Researcher: The target is hydroxymyristoyl-ACP dehydratase from Enterobacterales, possibly a single domain of it, and the binder is an 84-residue minibinder.

Target sequence: MLPVELNAQQQGATLTLRLHAAADLFWFRGHFPTLPILPGVAQLDWALHYGLSRLAIGKHFSSIENIKFQQPVPPDAELELQLNWQEEKSLLMFSFSLIRGDSAEMASSGKIRLC

Starting binder: SDEEYLRFFRLLMNLQEMIGEQVLREGDVRLGKVLRYFLSEYLYAVSYAVREVEDPGYKREFKELQRRAEKLMSEIDEFLEANN

The two are predicted to dock like this:
């Protein structure tokens, strides 16, 4: 239920990942048969997965401070996930961008409070 | 596998319930709308799993998740109506 990780770069509290949302993910089979898209909750889950396993180790989800969805994520999309852990504020910040050749357009972003 | 699917759907349901508690506690209308959107997507996916999973035990587990999501969605819908 996770994307394919193509690349990862971590610099301090910032993690940048290149991900491939493989078309065979369960989400695309039944989620809008005529127009498959990646659910918003799956994007939140992916941000938490990488954020908790690589940046905010030992922390747990507490609450959402903000979350926005700007564009649907289609099957086989290449995504850039940028994560930043602000330990002093207990905030995990994330953004997903759709990568198309030389361009990147934001798909979603948010701030997650951890405890 | 069906077991991996079930575990994943349980994690998402637990997460959505935690968000629901926040929405109701804080009266956060914007987050309530986001959660309702999550639940609509989740319900579509879990209903697909209920239809496609053959094992009766796993099918019952997915039906229980469907019930939990419907209950939470009803609570969120009532909250959103009351704050319209």

What does the site look like?

Modeller: The target offers a largely hydrophobic surface, including Phe26, Trp27, Val41 and Leu44 on helices and Phe61, Ile64, Ile67 and Phe69 on strands, alongside the acidic Asp45. The binder's first two helices lie across it. All structures and binding outcomes here are computed predictions, not measurements.

Researcher: The starting binder is our baseline until a variant beats it. What about tyrosine 5 to leucine with glutamine 22 to tyrosine?

Modeller: Predicted binding is much weaker. On the first helix, Tyr5 touches target Met1 and Phe26, while Gln22 meets target Ser63 and hydrogen-bonds to the Ile64 backbone. The variant cannot be placed reliably, and this round does not separate the edits.

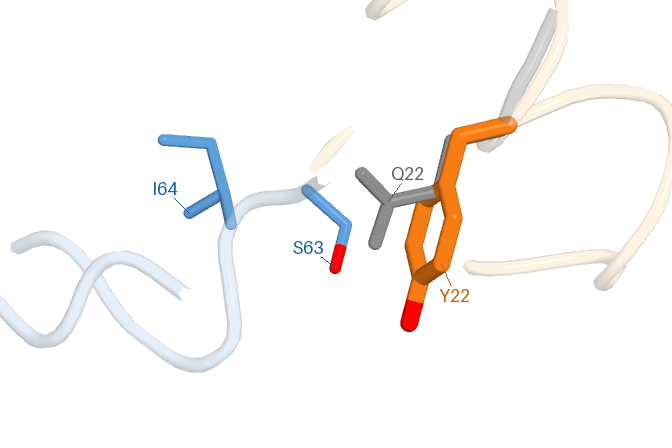
Glutamine 22 to tyrosine, overlaid on the baseline pose near target Ser63 and Ile64, with the old side chain gray, the new orange and target residues blue. Only one of the repeated predictions is pictured each time, with dashes for its possible hydrogen bonds; the discussion ignores those that don't recur across predictions.

Researcher: And glutamate 41 to leucine, on the second helix?

Modeller: The predicted effect is strongly negative. Glu41 lies against target His31 and Pro39 and hydrogen-bonds to the Gly40 backbone. Leucine's side chain cannot make that bond, which may be why no dependable binding arrangement emerges.

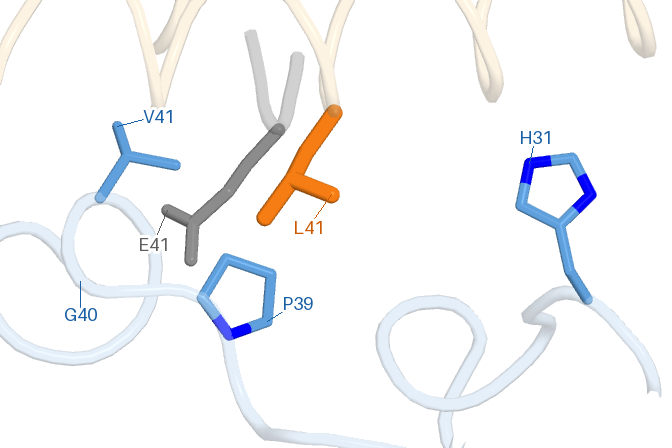
Glutamate 41 to leucine, with target His31, Pro39, Gly40 and Val41.

Researcher: What does glutamine 22 to phenylalanine do?

Modeller: It is predicted to be very harmful, leaving the binder's placement uncertain. Like tyrosine, phenylalanine replaces a slim amide with a bulky ring, so both probably forfeit the bond to target Ile64.

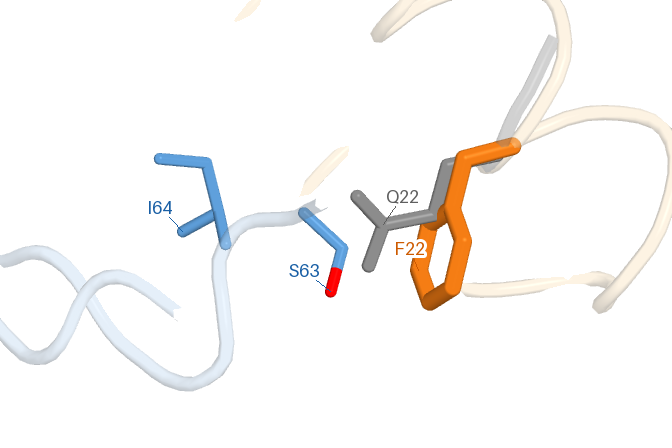
Glutamine 22 to phenylalanine, overlaid on the baseline pose beside target Ser63 and Ile64.

Researcher: Phenylalanine 8 to leucine, together with glutamate 41 to alanine?

Modeller: Binding is predicted to be far weaker, with no trustworthy pose. Phe8, on the first helix, contacts target Met1, Trp27 and Asp45. Alanine cannot keep Glu41's bond to target Gly40, a plausible cause, though either edit could contribute.

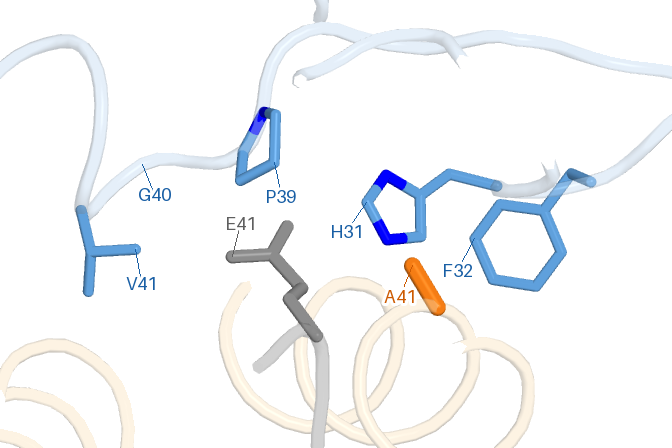
Glutamate 41 to alanine, near target His31, Pro39 and Gly40.

Researcher: How about valine 34 to phenylalanine?

Modeller: Predicted binding is weaker. Val34, on the second helix, rests against target Ile67. A ring may be too large there, but the variant's geometry is too uncertain to tell.

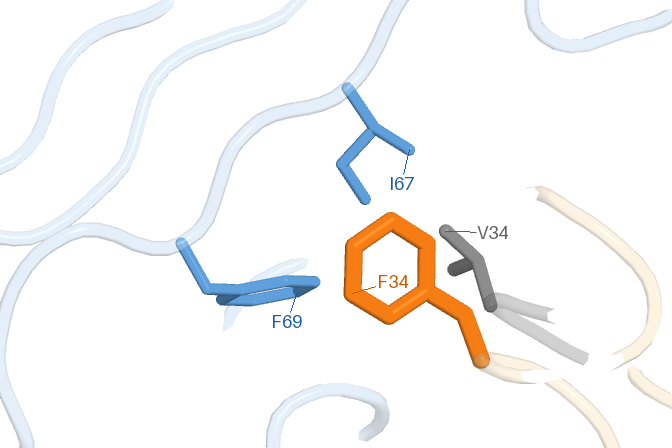
Valine 34 to phenylalanine, with target Ile67 and Phe69.

Researcher: One turn along, phenylalanine 38 to arginine?

Modeller: That has a large negative predicted effect. Phe38 sits among target Gly40, Val41, Leu44 and Phe69. The variant has no reliable placement, and burying a charge in this nonpolar patch is probably costly.

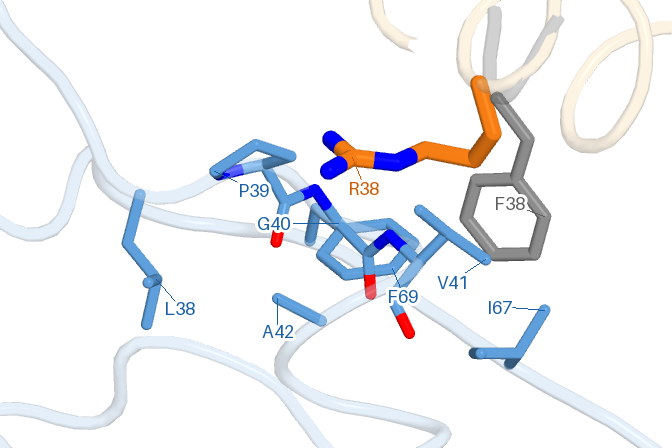
Phenylalanine 38 to arginine, overlaid on the baseline pose near target Gly40, Val41 and Phe69.

Researcher: And phenylalanine 38 to methionine?

Modeller: Predicted binding is much stronger, and this becomes the baseline. Met38 keeps target Gly40, Val41 and Phe69 but gives up Leu44, while binder Val34 and Tyr37 gain contact with target Phe69. A flexible hydrophobic chain seems to let the second helix settle better against the strand.

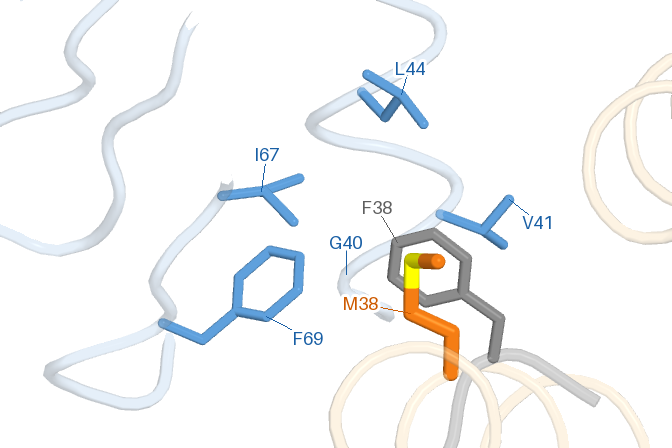
Phenylalanine 38 to methionine, among target Gly40, Val41, Leu44 and Phe69.

Researcher: What about phenylalanine 8 to tyrosine with leucine 31 to phenylalanine?

Modeller: The pair is predicted to be very harmful. Tyr8 keeps the old ring's partners and adds a hydrogen bond to target Asp45. On the second helix, Leu31 touches target Ile64, and Phe31 also reaches Glu65 and Asn66. However, binder Phe9 loses target Trp27, and binder Ala49 loses target Phe26. The added bulk may shift the binder, though neither edit is isolated.

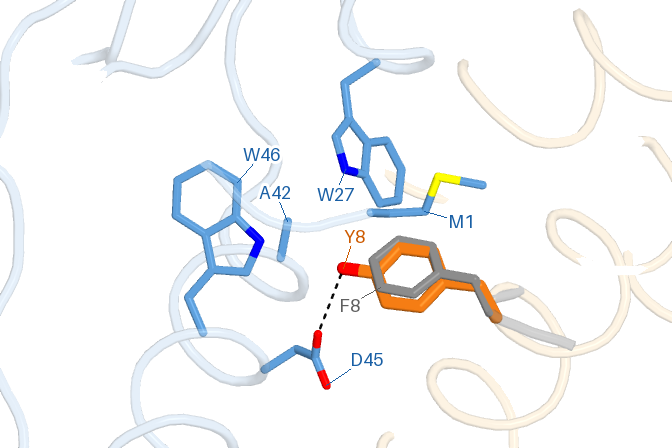
Phenylalanine 8 to tyrosine, with target Met1, Trp27 and Asp45.

Researcher: Isoleucine 19 to serine, on the first helix?

Modeller: Predicted binding is far weaker, and the pose is unresolved. Ile19 nestles against target Phe61 and Ile64, a greasy surface that small, polar serine would probably cover poorly.

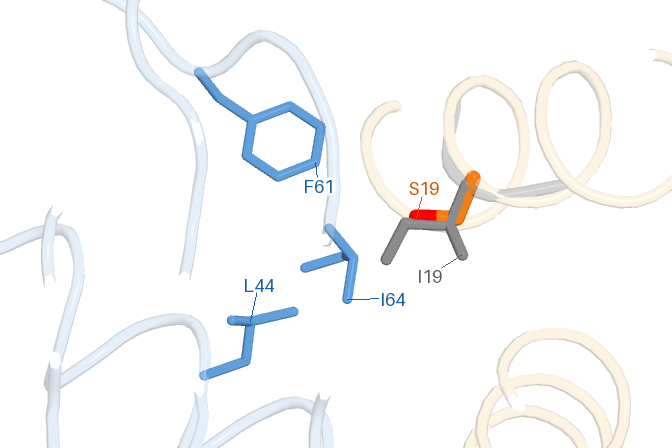
Isoleucine 19 to serine, overlaid on the baseline pose near target Leu44, Phe61 and Ile64.

Researcher: And isoleucine 19 to valine with leucine 31 to tryptophan?

Modeller: This round's predicted effect is strongly negative. Both original residues touch target Ile64, and the edits shrink one while enlarging the other. That may spoil the fit, but there is no dependable structure to show how.

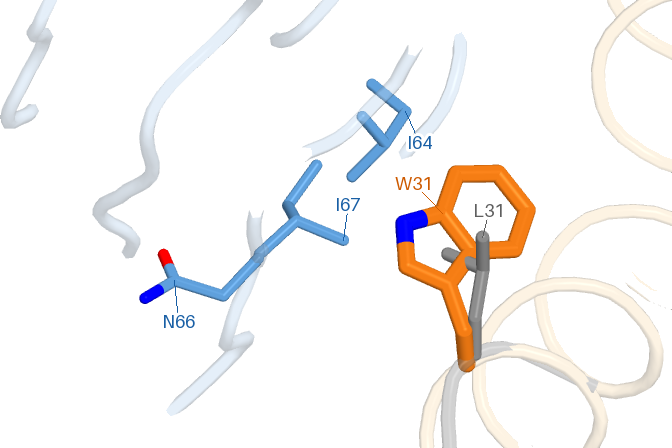
Leucine 31 to tryptophan, overlaid on the baseline pose near target Ile64, Asn66 and Ile67.

Researcher: Tyrosine 5 to aspartate, plus tyrosine 44 to isoleucine?

Modeller: Together they make predicted binding much weaker. Asp5 keeps target Phe26 but loses Met1. On the second helix, Tyr44 touches target Phe32, and Ile44 adds His31. A charge beside target Phe26 or the loss of either ring could be responsible.

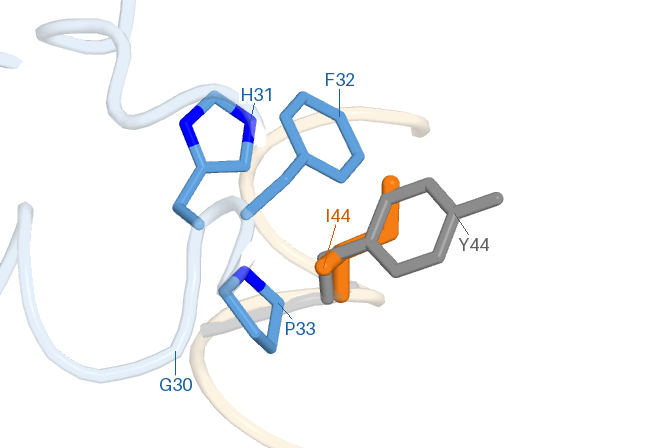
Tyrosine 44 to isoleucine, with target Gly30, His31, Phe32 and Pro33.

Researcher: What does glutamate 41 to lysine do?

Modeller: It is predicted to be very harmful. Lys41 retains target Pro39 and reaches Ile37, but the bond to the Gly40 backbone disappears. Leucine, alanine and lysine all lack a side-chain hydrogen-bond acceptor, which suggests this position needs one.

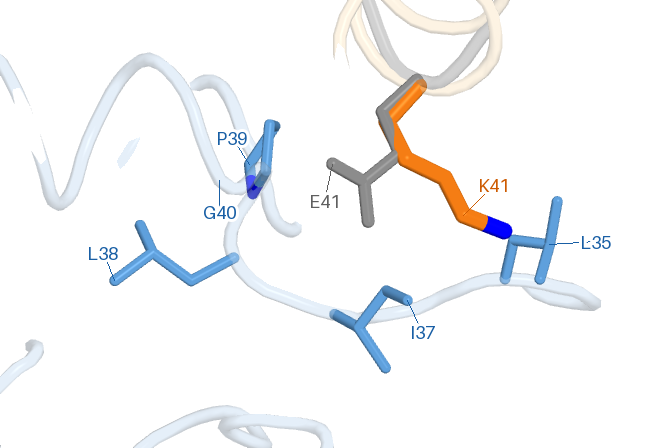
Glutamate 41 to lysine, near target Ile37, Pro39 and Gly40.

Researcher: And leucine 31 to tryptophan alone?

Modeller: Predicted binding is much weaker, with no settled placement. Tryptophan may be too bulky for leucine's spot against target Ile64. This edit could account for the result of its pairing with Val19, so valine's own effect stays unknown.

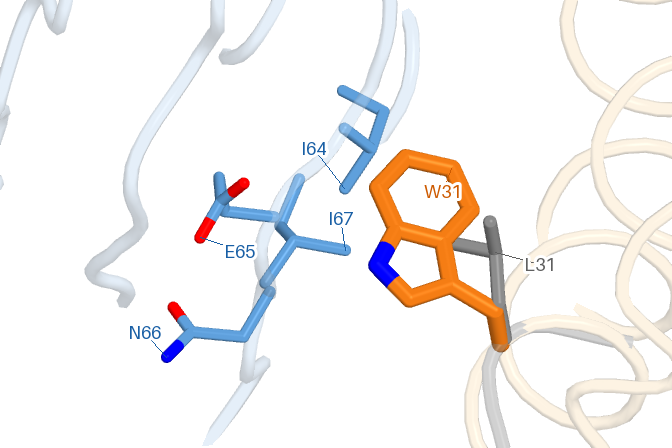
Leucine 31 to tryptophan, overlaid on the baseline pose beside target Ile64, Glu65, Asn66 and Ile67.

Researcher: Leucine 15 to tyrosine, on the first helix?

Modeller: The predicted effect is large and negative. Leu15 fits against target Leu44, Leu48 and Phe61, whereas Tyr15 loses Leu44. A flat ring with a polar tip seems a poor match for this hydrophobic patch.

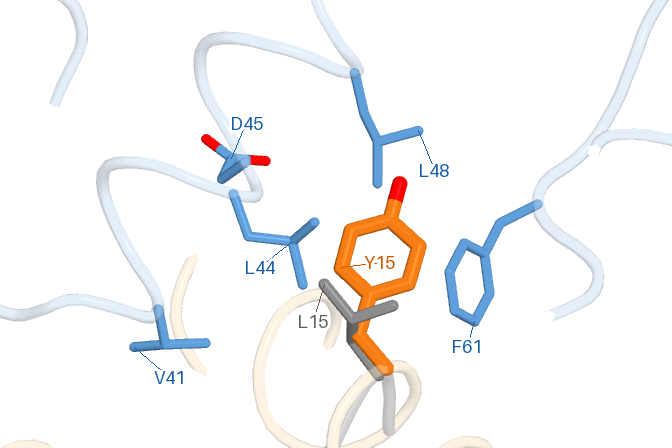
Leucine 15 to tyrosine, with target Leu44, Leu48 and Phe61.

Researcher: How about leucine 11 to arginine with alanine 45 to histidine?

Modeller: The pair is predicted to be helpful, and both edits join the baseline. On the first helix, Leu11 only grazes target Asp45, while the positive Arg11 forms a salt bridge with it. On the second, binder His45 keeps alanine's contact with target Trp27 and adds Pro39. Binder Tyr44 gains a hydrogen bond to the target Phe32 backbone, and binder Ala49 loses target Phe26. Charge pairing and fuller packing may both help, but their shares are unknown.

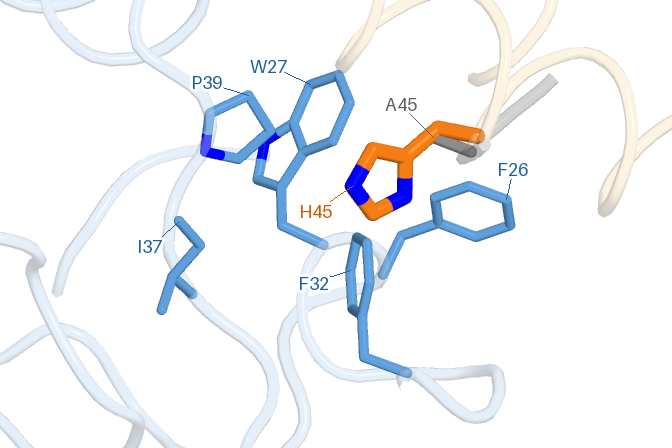
Alanine 45 to histidine, near target Phe26, Trp27, Phe32 and Pro39.

Researcher: Phenylalanine 8 to methionine?

Modeller: Predicted binding is stronger, so the baseline takes this edit too. Met8 retains target Met1 and Trp27 but no longer touches Asp45. Removing a ring beside that carboxylate may suit its pairing with binder Arg11.

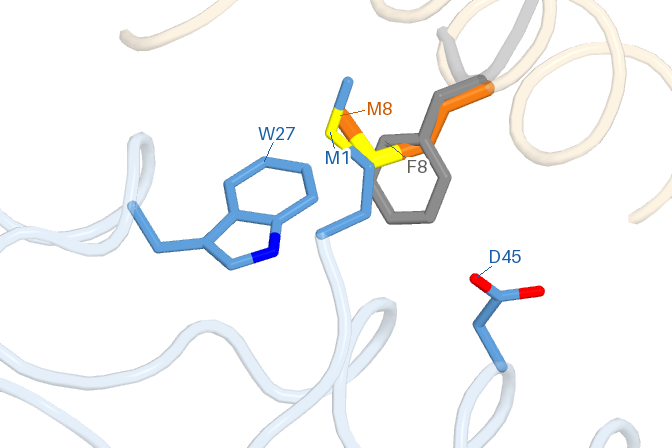
Phenylalanine 8 to methionine, with target Met1, Trp27 and Asp45.

Researcher: Tyrosine 48 to phenylalanine, on the second helix?

Modeller: Predicted binding is about the same, and the baseline keeps tyrosine. Either ring lies against target Phe26, Arg29 and Gly30, so the hydroxyl appears dispensable.

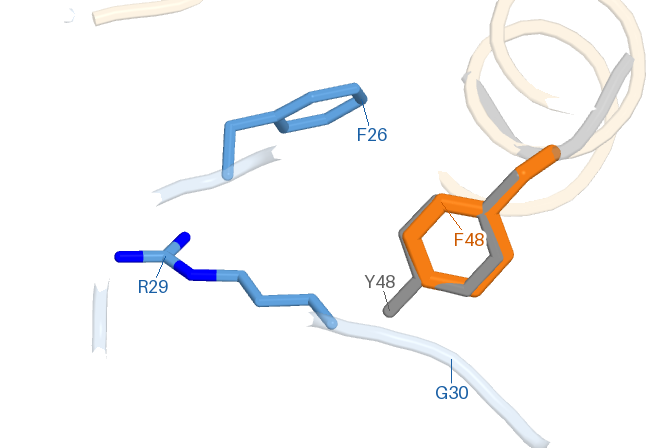
Tyrosine 48 to phenylalanine, with target Phe26, Arg29 and Gly30.

Researcher: And tyrosine 5 to valine?

Modeller: It is predicted to be harmless, with no clear gain, so the baseline stands. Val5 keeps target Phe26 but loses Met1 and the hydrogen bond that Tyr5 now makes to target Arg29. Binder His45 gains contact with target His31. That may compensate, or the lost contacts may matter little.

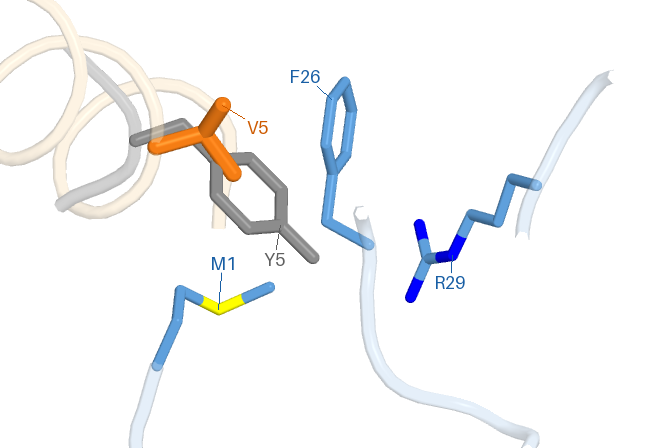
Tyrosine 5 to valine, with target Met1, Phe26 and Arg29.

Researcher: Which design ranks best overall?

Modeller: The one combining phenylalanine 8 to methionine, leucine 11 to arginine, phenylalanine 38 to methionine and alanine 45 to histidine. Its predicted binding is much stronger than the starting binder's, and its interface is modelled with confidence.

Final binder: SDEEYLRMFRRLMNLQEMIGEQVLREGDVRLGKVLRYMLSEYLYHVSYAVREVEDPGYKREFKELQRRAEKLMSEIDEFLEANN

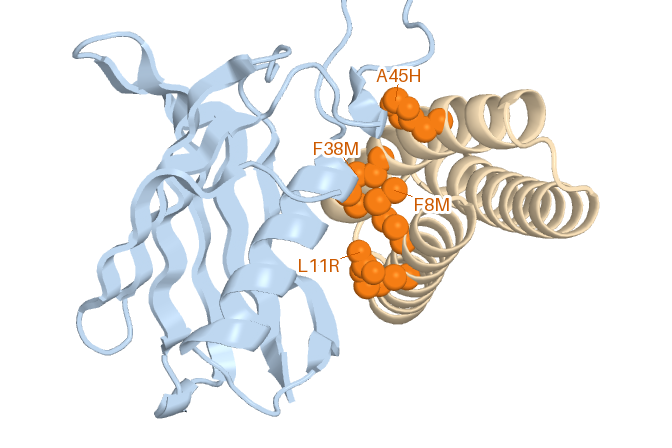
The final complex, with the target pale blue, the binder pale orange and side chains that differ from the start as orange spheres.

Researcher: So what does this target want from a binder?

Modeller: The predictions favor aliphatic side chains against its hydrophobic surface: binder Leu15, Ile19, Leu31 and Val34, with methionine preferred over phenylalanine at 8 and especially at 38. They also favor polar groups that bond to the target backbone, binder Gln22 to target Ile64 and binder Glu41 to target Gly40. Binder Arg11 and His45, facing target Asp45 and Trp27 respectively, are supported as a pair. There is more freedom at binder positions 5 and 48, which tolerate valine and phenylalanine respectively.

The predictions argue against bulky rings at binder positions 15, 22, 31 and 34, a small polar residue at 19, a positive charge at 38, and losing the hydrogen-bond acceptor at 41.